The target is a family 2 glycosyltransferase from Lactobacillus helveticus, or possibly one domain of it. Its binding site is a surface of helices and loops where aromatic side chains lie among acidic ones.

The target sequence: MGKTDSMISIIVPVYNVEKYLDRCVQSILIQSFKRFELILVNDGSTDNSFEICQKYRKKDSRVILISQENKGLSAARNTGLNNAHGDYICFIDSDDFIEKDYLKLLLNNLKSNNVDISICEYFLSNEKGKKYSIVKLNEPKNISILSGKNTFNYFYEDNSVPNVVAWNKLYKASLFKELRYKEGYYFEDEFIARPLFYAAKRVSFLREPLYNYVQRSGSIMNSAWNLKKYEDRQLMYE

The starting design, a 68-residue minibinder: MSVEELIREFKRVKDDDFRRAFRILRELQKRGFDVNREMSRLAKRGLSVPGLFRRLLREAERWLRRRR

Computed backbone of the complex, before any changes:
């Protein structure tokens, strides 16, 4: 007896995002693709975020709420992975939001190309949700599919952020059978990227911006890069 | 450690141990390799940490050769 319907596990880590969480969750619940579980991992929030999570759990039976003491982004994502039952995984940051067809188009791209990871482009958006820029994939436009290993070569190139981040992607759940984020480590996306992409046999590129990466007040983005900035961010993760 | 040993160790750890990699870069900064200037030059390129470290390694190796 075979199961023909795909299910997506959507993992949303939540920590002190009361200003953004409603928009994030609403954008997920209105998706054109309906067969998903939404795993909200409340990572010890001290603002109204937990109450907002509880509201959506009561409102929609697809919402799963898990609470934990604050252990950081990696621990919250790992909690989501440990509780995920879908055939596919996606991560969405709780201050961001997604376009109506995000899940449908990524899933169609993944399945029609028979790949393990499907990657889309994204918008930069301001705090009010107004889009002001498109961030494009750095793979050449004539390439629609690569091996995971060859995709990882583009992580070293200019404009590689779309490849590295956990979001803007749909993953086969089997990629996370044993693989987890390194907890207590600021650069979790970069750390997991090589083993994750080396395990993927095929990766497809959906050249449509479907994820909204929200830019909070620009002071951090306007700071000059330096060693102290990176060290200070690592110390914040304990 | 000598500058050569520091650069060799950076090459070894840059993809797997970011904490140690940053500590080595701080030491190279003290030894006269201007890491902050190189990071500032690279800031507009949209690099991940692996991409940044690969380029910093290349620049550190060039800097070492010019000093010898």
């Amino acid at each position: 007896m075979g199961k023909t319907d795909s299910m997506i596990s959507i993992i949303v880590p939540v920590y002190n995002v009361e200003k953004y969480l409603d928009r994030c969750v609403q954008s997920i619940l209105i998706q054109s693709f309906k067969r998903f579980e939404l795993i909200l991992v409340n990572d010890g929030s001290t603002d109204n975020s937990f109450e907002i999570c509880q509201k959506y759990r009561k409102k929609d039976s697809r919402v799963i709420l898990i609470s934990q003491e604050n252990k950081g982004l990696s621990a919250a994502r790992n909690t989501g992975l440990n509780n995920a039952h879908g055939d596919y995984i996606c991560f969405i940051d709780s201050d961001d939001f997604i376009e109506k067809d995000y899940l449908k188009l990524l899933l169609n791209n993944l399945k029609s190309n028979n790949v393990d990871i499907s990657i889309c482009e994204y918008f930069l958006s301001n705090e009010k949700g107004k889009k002001y820029s498109i961030v494009k994939l750095n793979e050449p436009k004539n390439i629609s599919i690569l091996s995971g290993k060859n995709t990882f070569n583009y992580f070293y190139e200019d404009n590689s952020v779309p490849n590295v981040v956990a979001w803007n992607k749909l993953y086969k759940a089997s990629l996370f059978k044993e693989l987890r984020y390194k907890e207590g480590y600021y650069f979790e996306d970069e750390f997991i990227a090589r083993p994750l992409f080396y395990a993927a046999k095929r990766v497809s590129f959906l050249r449509e911006p479907l994820y909204n990466y929200v830019q909070r007040s620009g002071s951090i983005m306007n700071s000059a890069w330096n060693l102290k900035k990176y060290e200070d961010r690592q110390l914040m993760y304990e | 450690m000598s500058v050569e040993e520091l650069i060799r160790e950076f090459k070894r750890v840059k993809d797997d141990d970011f904490r140690r990699a940053f500590r080595i870069l701080r030491e190279l900064q003290k030894r006269g390799f201007d890491v902050n200037r190189e990071m500032s030059r690279l800031a507009k390129r949209g690099l991940s940490v692996p991409g940044l470290f690969r380029r910093l390694l290349r620049e550190a190796e060039r800097w070492l050769r010019r000093r010898r």

Every structure and outcome here is a computer prediction, and none has been measured. Each mutant edits the running best, initially the starting design, and is compared with it. Residues belong to the binder unless assigned to the target.

The first mutant is V35F/M39N. In helix 3, V35 touches target L227, and M39 lies against target W225, N226, L227 and Y230. Predicted affinity falls, and the model cannot place the binder reliably. Phenylalanine may crowd the patch, or the short, polar asparagine may leave it poorly covered.

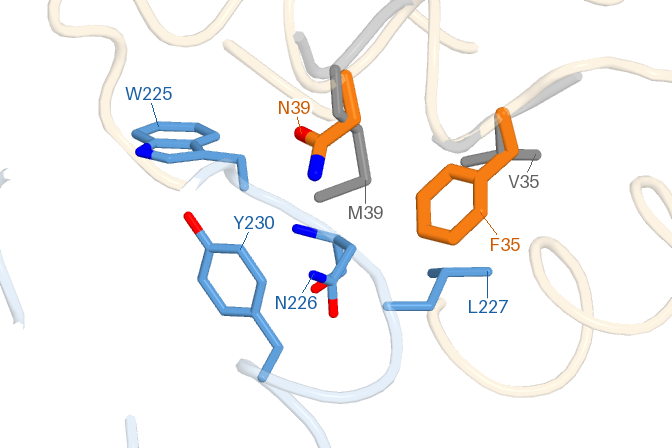
V35F/M39N overlaid on the earlier pose near target W225, N226, L227 and Y230, with old side chains gray, new ones orange and target residues blue. Here and below, any dashes link polar atoms that lie close in one sampled model; the discussion ignores those that don't recur across predictions.

R26M/N36V replaces a helix 2 arginine that pairs with target E231 and a helix 3 asparagine that hydrogen-bonds to the backbone of target L227. This is a poorer predicted binder, with an uncertain pose. Valine's side chain cannot hydrogen-bond and methionine has no charge, so either loss could contribute.

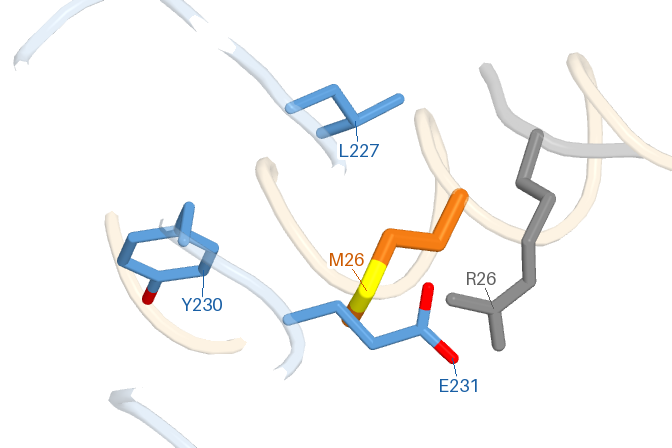
R26M beside target L227, Y230 and E231.

In D15G/R19E/N36D, the loop residue D15 grazes target Y156 and R194, while R19 and N36 hydrogen-bond to the target backbone at G184 and L227, respectively. Predicted binding is weaker, and no dependable pose emerges. The added carboxylates may suit this acidic surface badly.

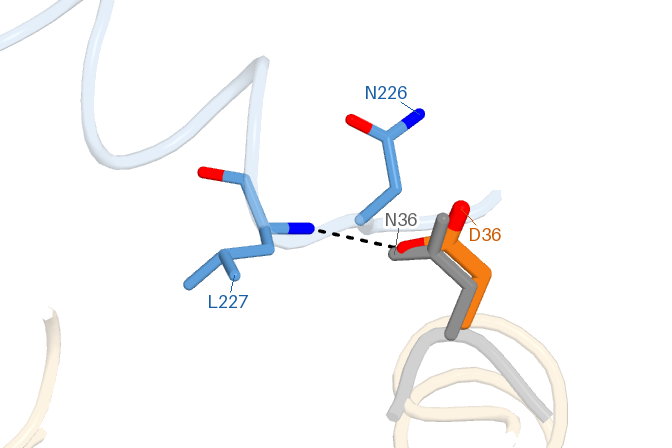
N36D near target N226 and L227.

D15E/D16E lengthens two loop aspartates, of which D16 forms a salt bridge with target R194. The pair is expected to reduce affinity and leaves the placement in doubt. Since charge is preserved, reach or loop geometry probably matters.

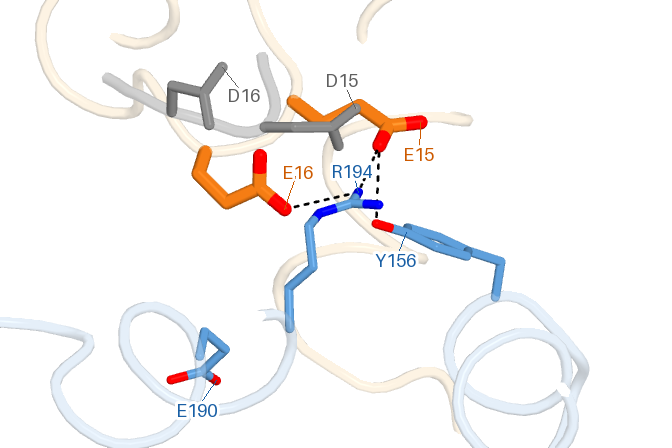
D15E/D16E with target Y156, E190 and R194.

Next comes A43D/S48Q. A43 only brushes target W225, whereas the loop residue S48 hydrogen-bonds with target F155 and S160 and touches target V164. Predicted affinity falls, with no trustworthy pose. Glutamine may be too long for the serine's niche, though the new charge could also interfere.

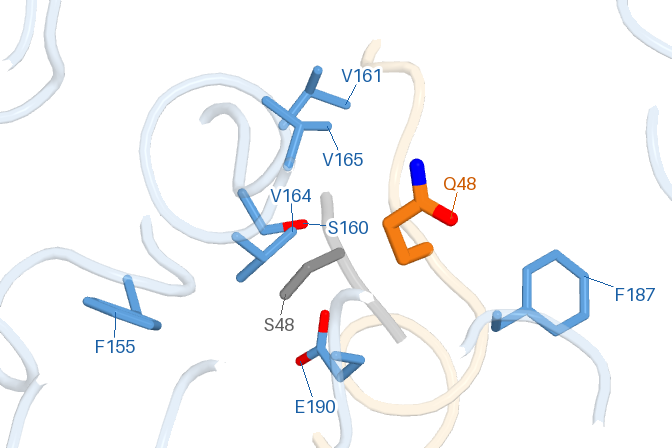
S48Q among target F155, S160, V161 and V164.

L25Y/P50Q/L52E alters three nonpolar contacts: L25 with target L227, P50 with target Y156 and E190, and L52 with target W225. The result is a poorer predicted binder whose position is unresolved. Burying polar groups against these largely hydrophobic partners is a plausible cost.

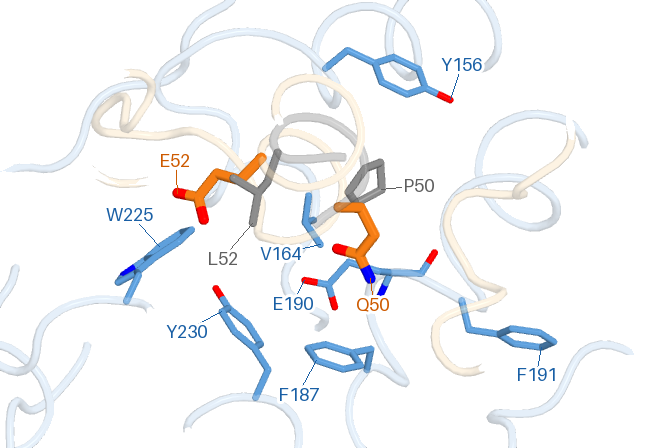
P50Q/L52E overlaid on the earlier pose near target Y156, E190 and W225.

In F18Y/R19L/G46Q, F18 rests against target Y185, F187 and E190, R19 bonds to target G184, and G46 pairs its backbone with target N159 and S160. Predicted binding weakens. Without a reliable pose the cause is unclear, although tyrosine's hydroxyl might fit poorly where F18 sits.

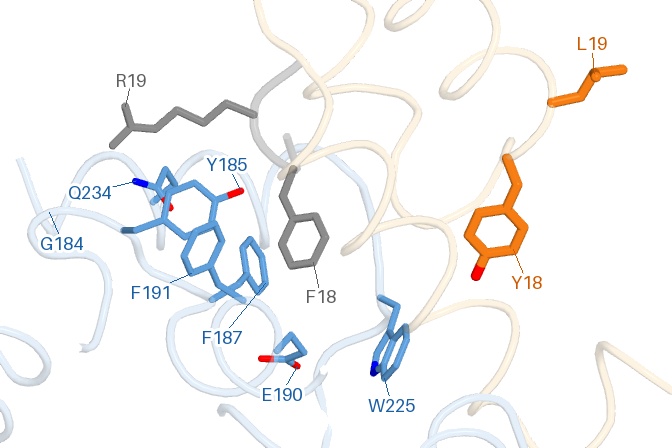
F18Y/R19L overlaid on the earlier pose near target G184, Y185, F187 and E190.

R19Y/R55V removes two arginines. Besides its backbone bond, R19 touches target Y185 and Q234; R55, in helix 4, bonds to the target's Y156 backbone and pairs with its D158. Predicted affinity is about the same, so the running best stays. Y19 meets target Y185, F187 and Y237 and bonds to the backbone of target Y186, while V55 makes no lasting contact. The aromatic gains may offset the lost salt bridge.

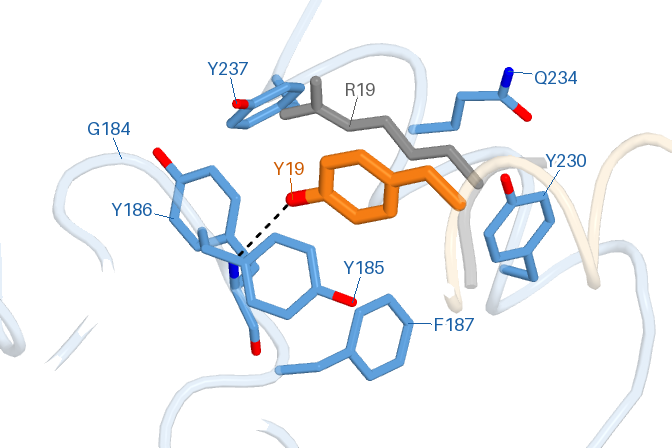
R19Y near target G184, Y185, Y186, F187 and Y237.

V13A/R37K changes residues in helices 1 and 3, neither in steady contact with the target. These edits are expected to reduce affinity, and the pose becomes uncertain. Interface contacts do not explain this; a smaller residue 13 might loosen the binder's own fold.

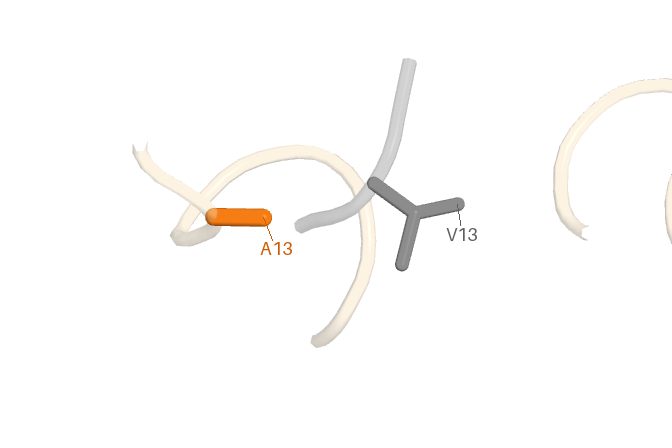
V13A overlaid on the earlier pose, with no target residue close enough to draw.

S40E/G46N combines an edit at S40, which has no steady partner, with one at the glycine whose backbone meets target N159 and S160. Predicted affinity rises, and this mutant becomes the running best. E40 still makes no steady contact. N46 keeps the backbone bonds, extends them to target V161, and adds a side-chain bond to target N159. A closer fit between the loops is the likely reason, though the edits are not tested separately.

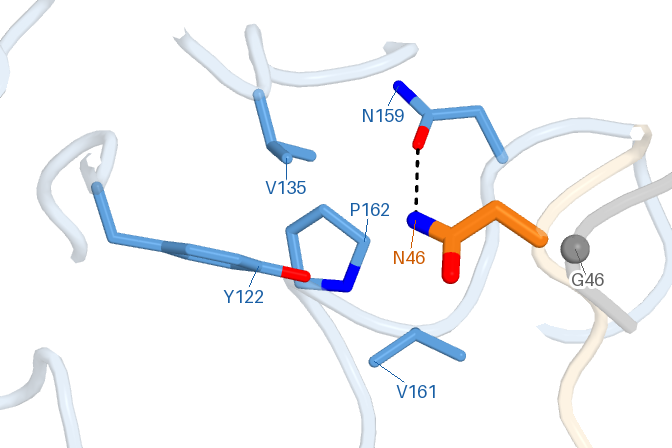
G46N beside target N159, V161 and P162.

On this new background comes R20Q/L25F/V49A. R20 has no regular partner, L25 touches target L227, and V49 sits against target F187 and E190. Predicted binding is weaker and the docking unreliable. Alanine may leave a gap at 49, or an aromatic ring may be too bulky at 25, as the earlier tyrosine may have been.

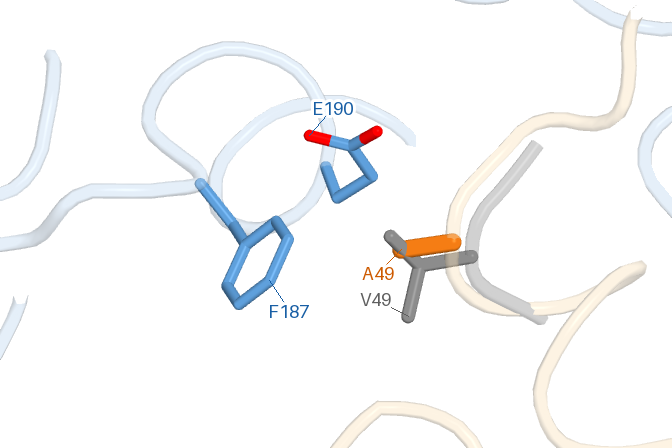
V49A next to target F187 and E190.

In D17W/F22L/R26E, D17 skims target Y185, F22 lies against target F187 and Y230, and R26 pairs with target E231. This is a poorer predicted binder, lacking a settled pose. Glutamate at 26 would probably repel target E231, and leucine at 22 offers less surface to the aromatic rings.

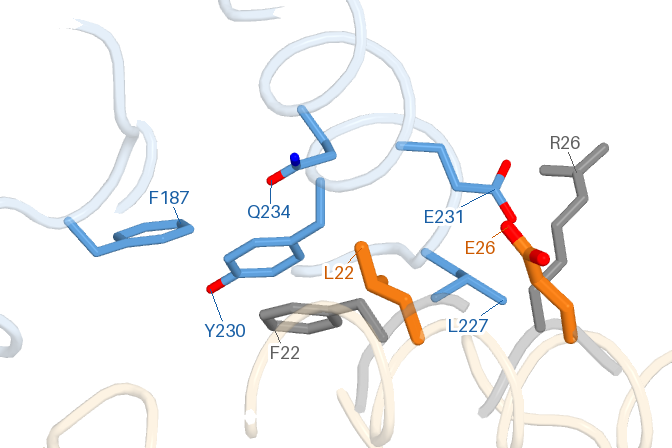
F22L/R26E near target F187, L227, Y230 and E231.

R26V/A43S/R54F replaces that same salt-bridging arginine, an alanine now without steady contact, and a helix 4 arginine lying against target Y156. Predicted affinity rises sharply, making this the running best. V26 touches target L227, F54 lies against target Y156, and S43 has no steady partner. Elsewhere, D15 gains a hydrogen bond to target Y156 and a salt bridge with target R194, while F18, F22 and P50 shed some contacts. Nonpolar side chains may help the binder settle into a better position, but no single edit can take the credit. The salt bridge at 26 appears dispensable here.

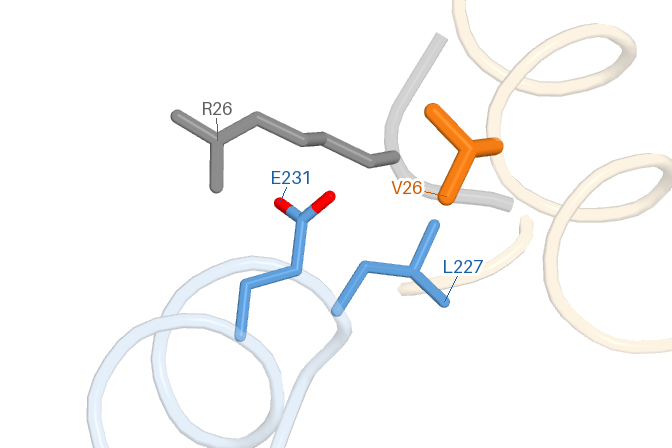
R26V with target L227 and E231.

K14I/F22H/R45Y follows. K14 lightly touches target Y156 and F191, F22 now contacts target L227, Y230 and E231, and the loop residue R45 pairs with target D158. Predicted binding is far weaker. I14 only grazes target F191, H22 loses target E231, and Y45 keeps its backbone bond to target N159 but cannot form the salt bridge. D16 also loses its bridge to target R194, and R55 its bond to target Y156. The lost charge pairs and a more polar ring at 22 probably share the cost.

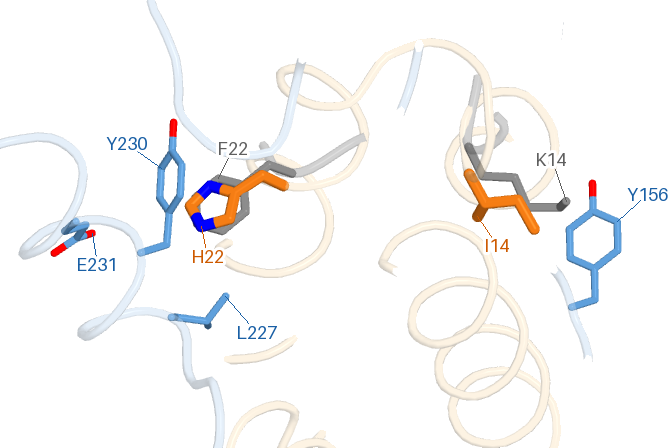
K14I/F22H near target Y156, L227, Y230 and E231.

V26D/P50L edits the valine touching target L227 and the proline now resting on target F191. It is expected to reduce affinity greatly. D26 sits close to the like-charged target E231, L50 shifts to target F152 and Y156, and D16 loses its bonds to target K182 and R194. Repulsion would fit the earlier mutant containing R26E, though the larger leucine may also displace the binder.

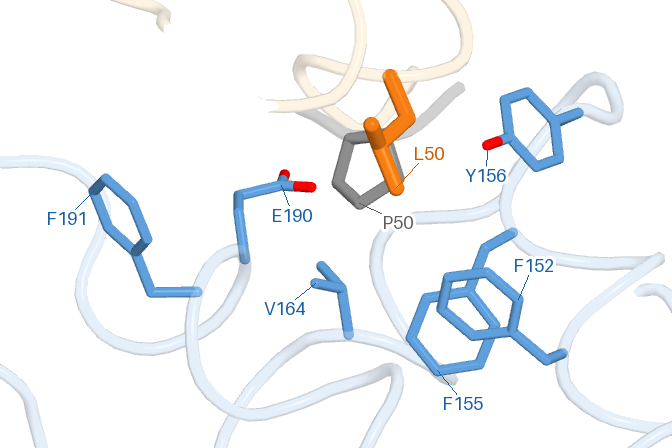
P50L among target F152, F155, Y156 and F191.

In N36D/M39I/P50G, N36 bonds to the backbone of target L227, M39 covers target W225 and N226, and P50 contacts target F191. Predicted affinity falls steeply, and the model finds no convincing placement. Aspartate lacks asparagine's side-chain hydrogen-bond donor, isoleucine changes the shape at 39, and glycine gives up proline's surface and rigidity. Any of these could contribute.

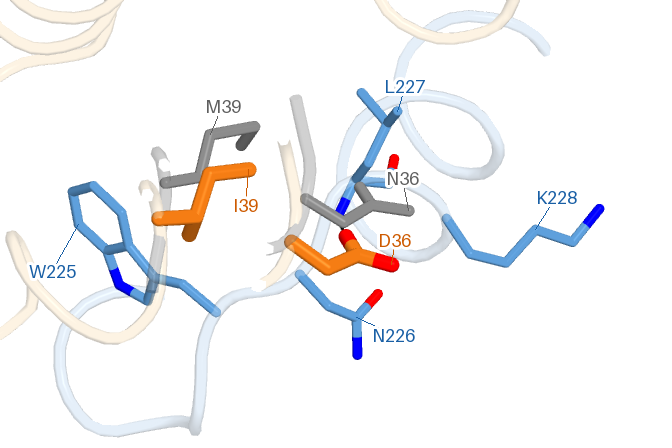
N36D/M39I beside target W225, N226 and L227.

The best design overall carries S40E/G46N and R26V/A43S/R54F. It is a far better predicted binder than the start, with a confidently modelled interface.

Its sequence: MSVEELIREFKRVKDDDFRRAFRILVELQKRGFDVNREMERLSKRNLSVPGLFFRLLREAERWLRRRR

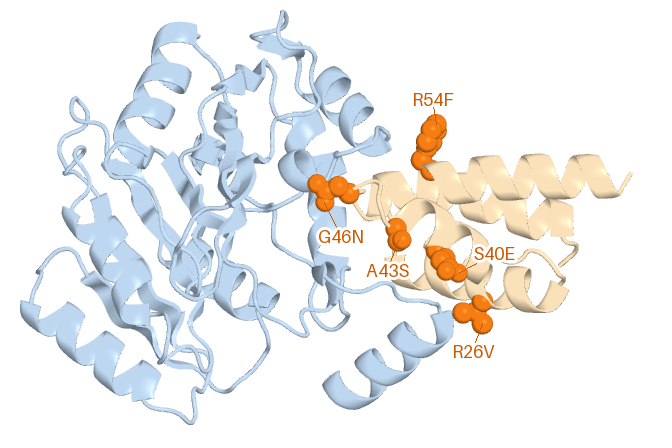
The whole final complex, with the target pale blue, the binder pale orange and side chains that differ from the start shown as orange spheres.

For this target, the predictions favor nonpolar cover over its hydrophobic patches: F18, V49, P50 and F53 around target F187 and F191, F54 against target Y156, and F22, V26, V35 and M39 along the target stretch from W225 to Y230. They favor compact hydrogen-bonding residues at N36, N46 and S48, with the latter two fastening the target's N159 to V161 segment. The best model also pairs opposite charges, placing D15 and D16 by target R194, and R45 and R55 by target D158.

The predictions argue against acids at 26 or 36, aromatic bulk at 25, replacing F22 or P50, and lengthening D15, D16 or S48. Because every mutant combines edits, these preferences remain inferences about the individual positions.